# Reading a nanobody interface with acylphosphatase

The target is an acylphosphatase from Gammaproteobacteria, a small enzyme that hydrolyses acyl phosphates.

Target sequence: MKKIQVKVNGKVQGVWFRQSTKQVAQELGIVGYAHNLPDSSVDVVAIGEEESIRQLIHFLEKGPELALVTGITISDYHGAGFTSFTTD

Starting nanobody: QVQLQESGGGLVQAGGSLRLSCTTSGLTSGNYALSWFRQAPGEEREFVGAIFSTDGDTDYADSVKGRFTISRDNAKNTFYLQMNSLKTEDTAVYYCAALDMSNLLGKMVFEYWGQGTQVTVSS

Predicted starting complex, target first:
């Protein structure tokens, strides 16, 4: 199991980013969350198998069509676990 | 062959309610996200909410949560946006859209869009 936190920068709020991330994570068996941050970025926490996490990262670098991802920052996640993938 | 058409837009006073309809045709059996977006003049298109065809689950943008509700009438191939407690900032052209969720690898795009219906909320 790999545990990461990703801050996604760019035009990523109001463009279906959180909801599309949730759909991809659910299909990959990933738990965690996607939340909008006050600085207009999206905070993604993801816990899953290493291959699934790699595929989620690839998605986050692109985003859905209306999004413009300018960069992501990946760090290790050390917090509580999750039973599902949610959005706020 | 896939077509979406919005209806129900118009002028409404702040605090009022309005229901938009999106009639779909040509959607084959499958897993779709059926969604509403909006765009105000000079602004970028904004996600409003979606209903997922497989389980009927819904999701909404923070700005409309608690005020807007999406529902579906499978018999009429129509889904709806019920807008309550309308505010002047809800003024926009509203679009319905569809994404085939069974084709997610590498790209998440809404392939099918309506032409839009104007909603104007006056004070």
């Amino acid at each position: 199991m790999k545990k990461i936190q990703v801050k996604v920068n760019g035009k990523v709020q109001g463009v279906w980013f959180r909801q599309s991330t949730k759909q991809v994570a659910q299909e990959l068996g990933i738990v965690g969350y996607a939340h909008n941050l006050p600085d207009s970025s999206v905070d993604v926490v993801a816990i899953g198998e290493e291959e699934s996490i790699r595929q989620l990262i690839h998605f986050l670098e692109k985003g859905p069509e209306l999004a413009l991802v300018t960069g992501i920052t990946i760090s290790d996640y050390h917090g509580a676990g999750f039973t599902s993938f949610t959005t706020d | 062959q896939v077509q979406l058409q919005e209806s129900g837009g118009g002028l409404v006073q702040a605090g009022g309610s309005l229901r938009l309809s999106c009639t779909t045709s040509g959607l084959t059996s499958g897993n779709y996200a059926l969604s509403w977006f909006r765009q105000a003049p000079g602004e970028e298109r904004e996600f409003v909410g979606a209903i997922f065809s497989t389980d009927g689950d819904t999701d909404y943008a923070d700005s409309v949560k608690g005020r807007f509700t999406i529902s579906r009438d499978n018999a009429k191939n129509t889904f709806y946006l019920q807008m309550n407690s309308l505010k002047t900032e809800d003024t926009a052209v509203y679009y319905c859209a569809a994404l085939d969720m069974s084709n997610l690898l590498g790209k998440m795009v809404f392939e099918y869009w309506g032409q839009g219906t104007q909603v104007t909320v006056s004070s």

The site combines a helix (Arg18, Gln19, Ser20, Lys22, Gln23, Val24, Glu27), two loops (Gly14, Val15 and Trp16; Glu65 and Leu66) and Thr87 on a strand. Numbering runs sequentially along each chain, without an antibody scheme.

Every structure and outcome here is computed, and nothing is measured in a lab. Mutations are always in the binder, and each mutant is compared with its parent, the best design so far.

## The surroundings of target Trp16

In the starting design, binder Ala33, Phe47, Phe52, Leu99, Met108 and Phe110 gather around target Trp16.

What does N31T/D59T/F110Y do to binding?

Prediction: It impairs binding. In the parent, Asn31 grazes target Gln23, Asp59 rests on target Gln19 and hydrogen-bonds to Thr87, and Phe110 lies against target Trp16. The mutant has no reliable placement on the target, so we cannot tell which contact gives way.

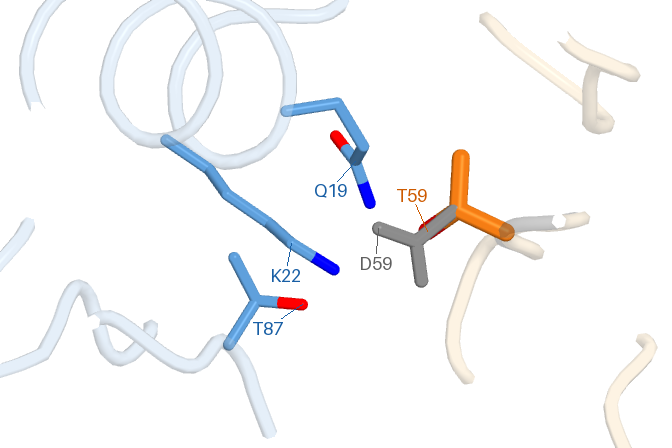
D59T near target Gln19, Lys22 and Thr87, overlaid on the parent's pose, with the old side chain gray, the new one orange and target residues blue. Only one of the repeated predictions is pictured each time, with dashes for its possible hydrogen bonds; a bond that most other predictions lack is treated as absent in the text.

Would you expect M101L/M108Y/V109K to destabilise the complex?

Prediction: Yes, the complex is likely destabilised. Binder Met101 touches target Gln23, Val109 touches target Glu65, and Met108 nestles among target Trp16, Ser20, Phe59 and Pro64. A rigid tyrosine may fit there less easily than flexible methionine, though the mutant's arrangement is too uncertain to confirm this.

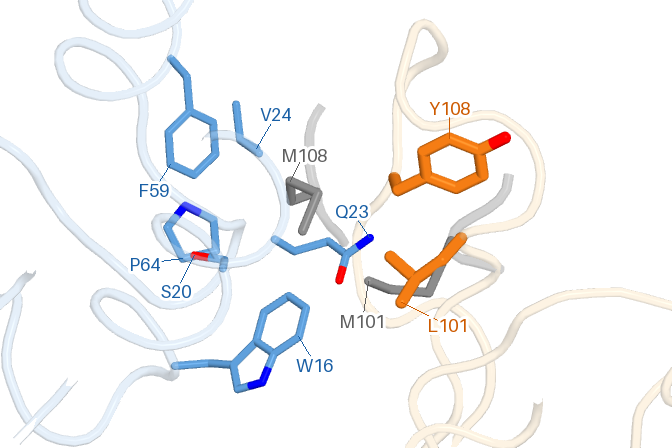
M108Y and M101L on the parent's pose, with target Trp16, Ser20, Gln23, Phe59 and Pro64.

Is A33V/F110Y an upgrade?

Prediction: No, a downgrade. Both original side chains meet target Trp16, and both grow, one by two methyl groups and the other by a hydroxyl. Crowding is a plausible cause, but there is no dependable structure in which to check.

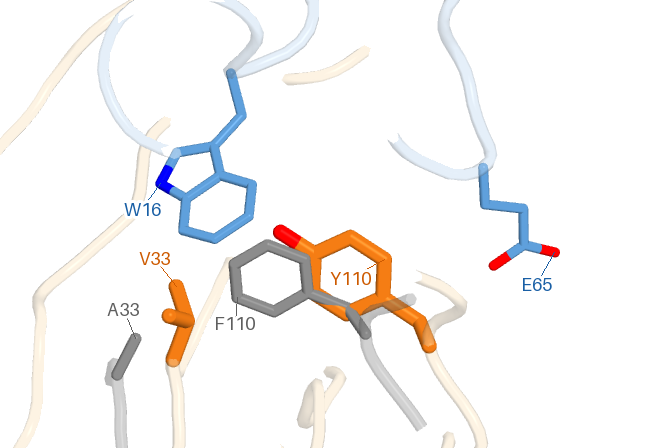
F110Y and A33V beside target Trp16 and Glu65.

How does N103R/K107G affect binding?

Prediction: It leaves binding about unchanged. Neither original residue holds a steady target contact, nor does the new Arg103, while Gly107 just brushes target Lys62. The binder shifts: its Ser35 and Phe37 reach target Trp16, but its Asp59 leaves target Gln19 and its Met108 leaves target Phe59 and Pro64. Gains and losses may cancel, and the parent stays.

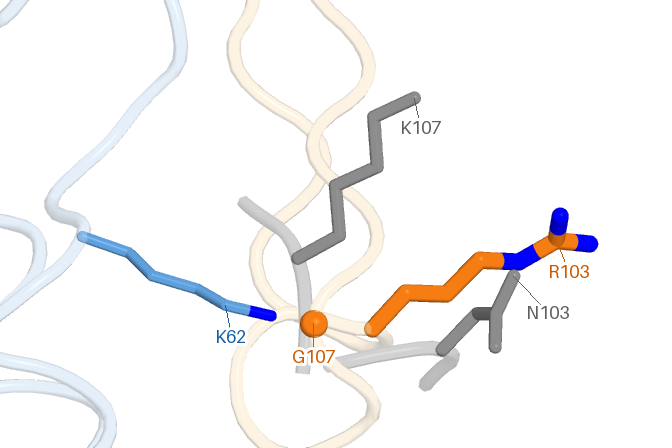
K107G and N103R with target Lys62.

Should N31A/A33V/F110Y destabilise the complex?

Prediction: Yes, it likely does. Trimming binder Asn31, which only skims target Gln23, fails to rescue the two enlargements beside target Trp16. Again no clear binding arrangement emerges.

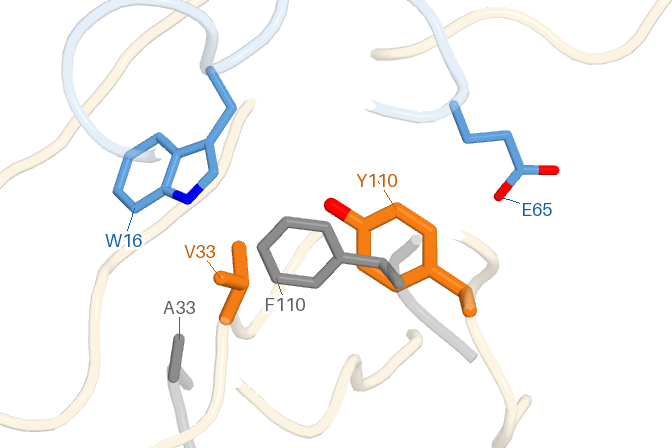
F110Y and A33V near target Trp16 and Glu65.

## The target helix and its flanks

Is N31R/D100E an upgrade?

Prediction: No, a downgrade. Binder Asn31 hardly reaches target Gln23, and binder Asp100 has no steady partner on the target. With the mutant's placement uncertain, the contacts do not explain this loss.

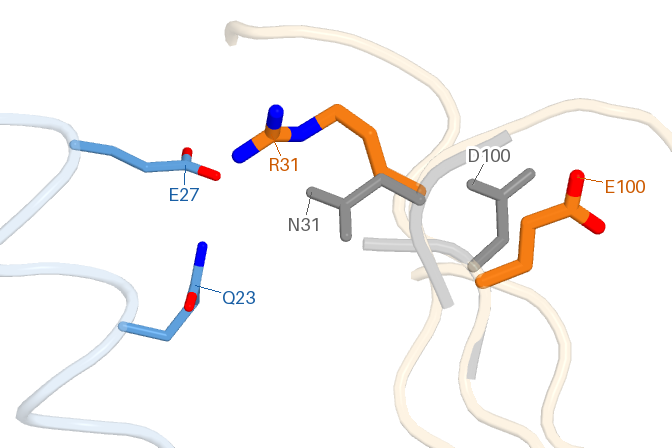
N31R and D100E on the parent's pose, with target Gln23 and Glu27.

What happens to binding with D59N/M101F/L104F?

Prediction: Binding is impaired. Asparagine removes a charge beside target Gln19 and Thr87, while aromatic rings replace the side chains lying on target Gln23 and Glu27. Either lost charge or added bulk could be why the mutant finds no convincing fit.

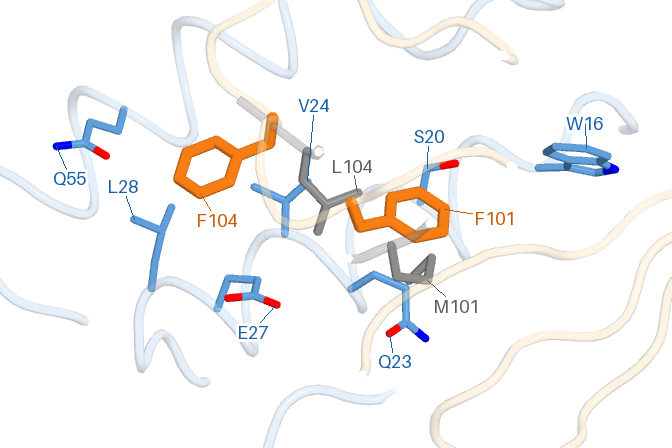
L104F and M101F with target Trp16, Ser20, Gln23, Val24 and Glu27.

Would you expect D59Y/L104D/F110Y to destabilise the complex?

Prediction: Yes, stability likely falls. An aspartate replacing Leu104 would face target Glu27, inviting repulsion, and the tyrosines alter the partners of target Thr87 and Trp16. The new contacts are unresolved, so no single mutation takes the blame.

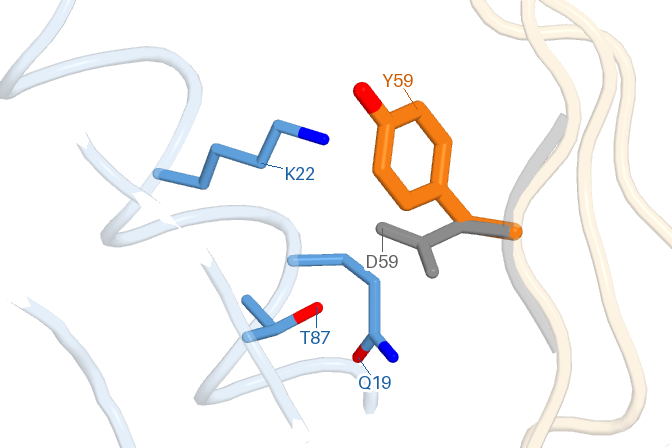
D59Y on the parent's pose, with target Gln19, Lys22 and Thr87.

Does N31Y/M101H/F110I count as an upgrade?

Prediction: No, it is a downgrade. Two neighbours of target Gln23 become rings, while a neighbour of target Trp16 loses its ring. The surfaces may no longer match in shape, although the mutant cannot be placed with confidence.

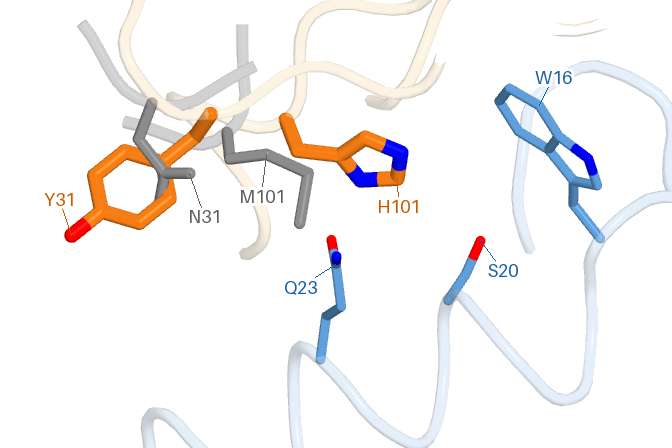
M101H and N31Y with target Trp16, Ser20 and Gln23.

What does D59N/L104A/F110L do to binding?

Prediction: It weakens binding. Smaller side chains at 104 and 110 could leave gaps against target Glu27 and Trp16, and position 59 again loses its charge. Without a settled pose, these remain inferences from the parent.

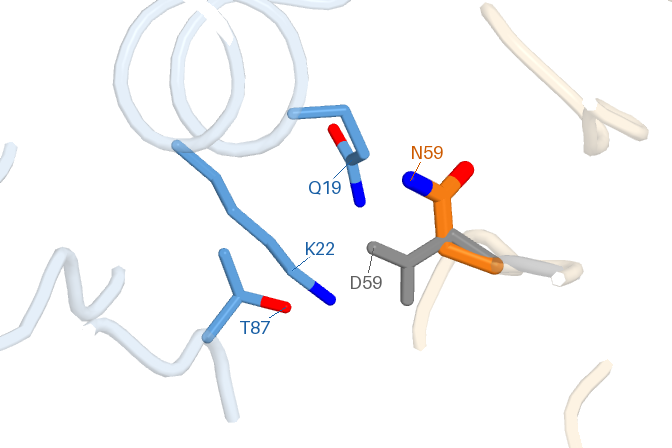
D59N on the parent's pose, with target Gln19, Lys22 and Thr87.

## CDR3 and the neighbouring loops

Is L99M/N103R/L105G likely to destabilise the complex?

Prediction: Yes, the complex is probably less stable. Of the original residues, only Leu99 steadily touches the target, at Trp16, and the mutant's contacts cannot be read reliably. Arg103 appears in an earlier neutral mutant, so suspicion leans towards Met99, a loop loosened by glycine, or the combination.

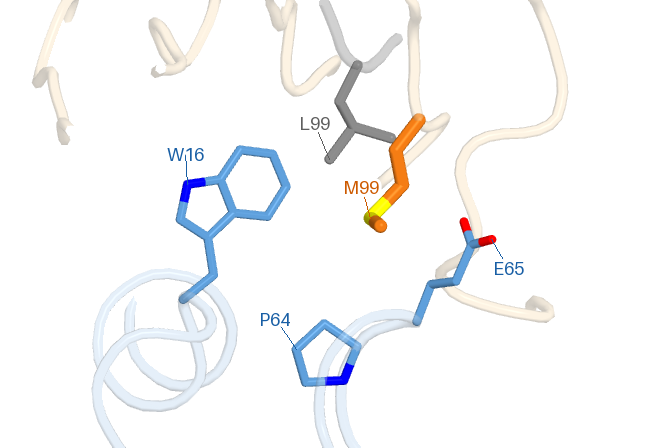
L99M with target Trp16, Pro64 and Glu65.

Is M101L/K107L an upgrade?

Prediction: No, a step down. Binder Met101 lies on target Gln23, whereas binder Lys107 has no lasting contact. Both mutants carrying Leu101 lack a well-defined pose, hinting that a branched side chain suits this spot poorly, though neither isolates it.

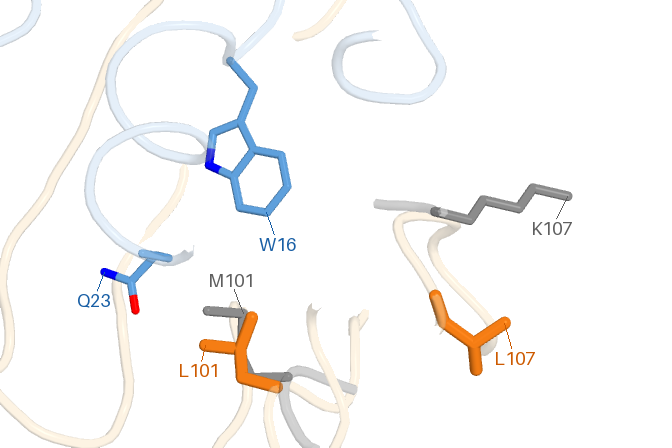
M101L and K107L with target Trp16 and Gln23.

How does N31R/Y32I/M108L change binding?

Prediction: Binding stays about the same. Arg31 trades a faint touch on target Gln23 for a salt bridge with Glu27, and position 32 still makes no steady contact. Leu108 loses target Pro64 but keeps Trp16, Ser20, Phe59 and the backbone hydrogen bond to Glu65, which needs no particular side chain. With no net gain, the parent is kept.

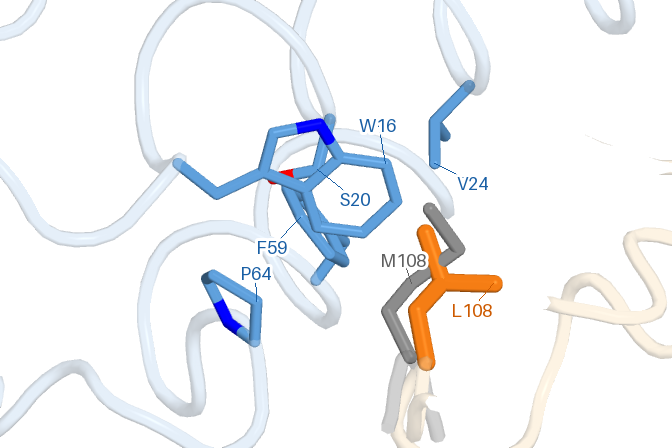
M108L among target Trp16, Ser20, Val24, Phe59 and Pro64.

Would you expect D59Y/L104Y/V109I to destabilise the complex?

Prediction: Yes, it is likely destabilised. The side chains facing target Thr87, Glu27 and Glu65 all grow. The interface may lack room for them, but no trustworthy pose shows where they go.

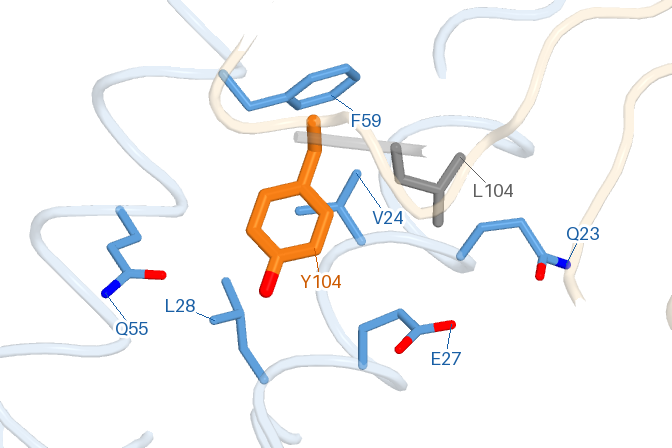
L104Y with target Gln23, Val24, Glu27, Leu28, Gln55 and Phe59.

Is D59W/L104H/V109I an upgrade?

Prediction: No, another downgrade. A bulky indole replaces the small acid by target Thr87, a polar ring replaces leucine on target Glu27, and isoleucine again faces target Glu65. Placement is uncertain here too, so these positions may simply prefer their original shapes.

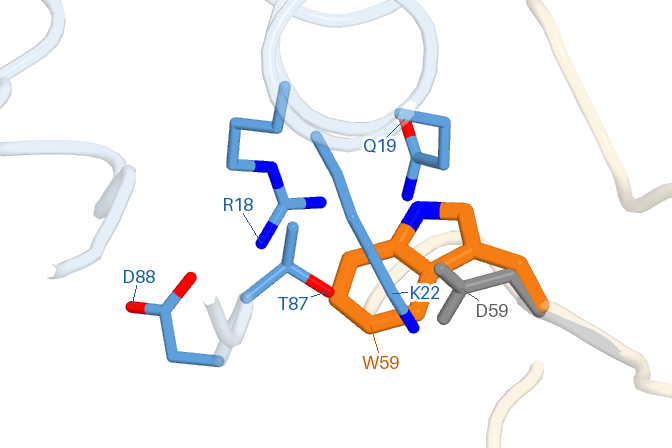
D59W on the parent's pose, with target Arg18, Gln19, Lys22, Thr87 and Asp88.

## CDR2 and the rim of the site

What does N31S/A50Y/L99N do to binding?

Prediction: It impairs binding. In the parent, Asn31 grazes target Gln23, while Ala50 grazes target Trp16 and Leu99 presses against it. Tyrosine might crowd that indole and asparagine might cover it poorly, but the mutant's geometry is unresolved.

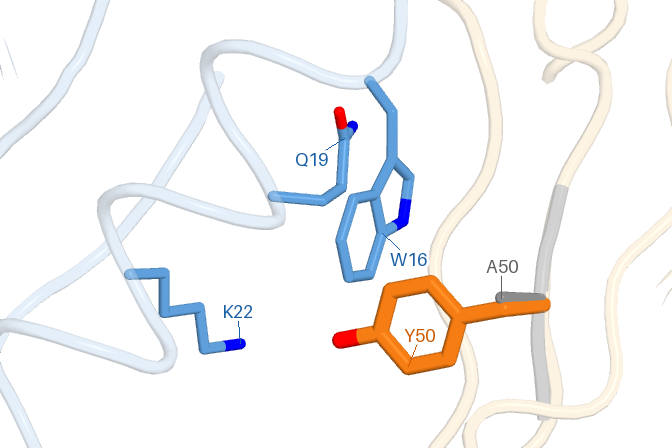
A50Y on the parent's pose, with target Trp16, Gln19 and Lys22.

Would you expect F52D/L99M/V109T to destabilise the complex?

Prediction: No, the complex is likely stabilised, and by a wide margin. This mutant becomes the parent. Asp52 still lies against target Trp16, Met99 only brushes it where leucine packed, and Thr109 keeps valine's contact with target Glu65.

Elsewhere, binder Asn31 gains a hydrogen bond to target Gln23, binder Asp57 gains one to target Thr87, and binder Phe47 exchanges target Trp16 for Leu66. Binder Phe110 also leaves Trp16, and binder Asp59 leaves target Gln19. Perhaps less bulk around the tryptophan lets polar partners meet, and another acid may suit a helix bearing Arg18 and Lys22. The three mutations arrive together, so none earns the credit alone.

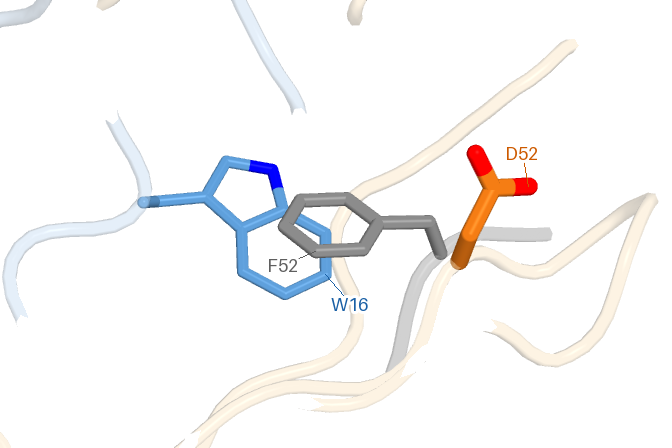
F52D beside target Trp16, with the previous binder laid onto the new pose.

Is A50F/T109K an upgrade?

Prediction: No, a large downgrade, and it is discarded. Ala50 sits against target Trp16 in this parent, whereas Phe50 meets target Gln19 and the binder shifts. Lys109 still touches target Glu65 but forms no salt bridge.

Binder Phe47 and Met99 return to target Trp16, and binder Asp59 to target Gln19. However, the binder loses Asn31's hydrogen bond to target Gln23, Phe47's contact with target Leu66 and Asp55's salt bridge to target Lys22. Both mutants with a ring at position 50 fare worse, suggesting that space there is tight.

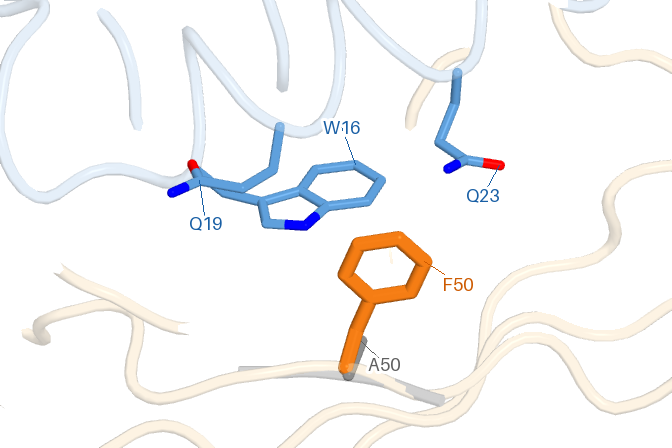
A50F with target Trp16, Gln19 and Gln23, with the parent laid onto the new pose.

What does L34Y/S102N do to binding?

Prediction: It enhances binding, and both mutations are kept. Position 34 has no steady target contact before or after, and position 102 only skims target Glu27 in either form. Yet binder Asp57 and Asp59 now lean on target Gln19 and binder Thr58 makes a backbone hydrogen bond to it, while binder Met108 loses target Phe59. The benefit therefore seems indirect, perhaps through the way the loops are supported.

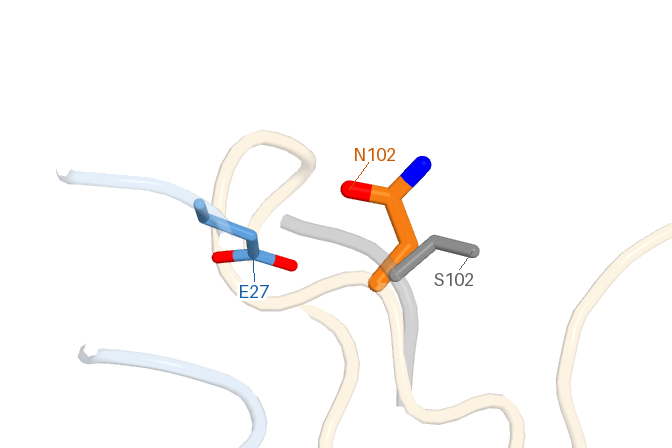
S102N near target Glu27.

## The whole interface

The best design carries L34Y/F52D/L99M/S102N/V109T. It is predicted to bind far better than the starting nanobody, with a confidently modelled interface.

Final sequence: QVQLQESGGGLVQAGGSLRLSCTTSGLTSGNYAYSWFRQAPGEEREFVGAIDSTDGDTDYADSVKGRFTISRDNAKNTFYLQMNSLKTEDTAVYYCAAMDMNNLLGKMTFEYWGQGTQVTVSS

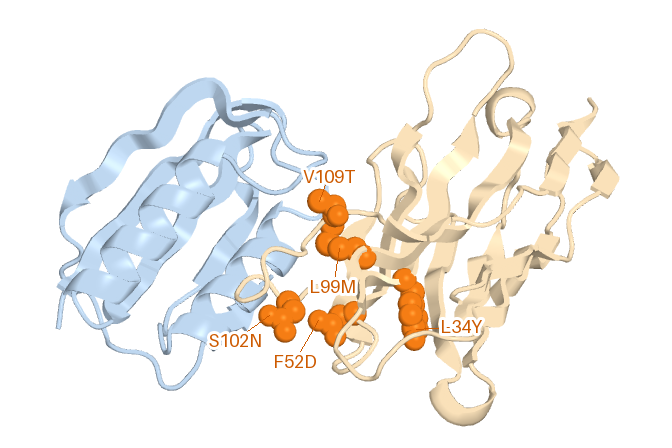
The final complex, with the target pale blue, the binder pale orange and side chains that differ from the start as orange spheres.

What, then, does this target want? Around its Trp16, the predictions favour small or flexible side chains: binder Ala33, Ala50, Asp52, Asp59 and Met101. The binder's aromatic Phe37, Phe47 and Phe110 cover target Leu66, and Phe110 adds a backbone hydrogen bond to target Glu65.

Along the helix, they favour an acidic, hydrogen-bonding CDR2. Binder Asp55 and Asp57 pair with target Lys22, binder Asp59 pairs with target Arg18, and binder residues 57 to 59 hold target Gln19. Further along, binder Asn31 and Met101 engage target Gln23, binder Asn103 and Leu104 meet target Glu27, and binder Met108, where leucine also appears tolerable, rests on target Ser20.

The predictions argue against enlarging binder Ala33 or Ala50, removing the acid at 59, or replacing Met101, Leu104 or Phe110, although each warning comes from combined mutations. Overall they favour a modest fit around the target's tryptophan, with well-matched polar partners along its helix.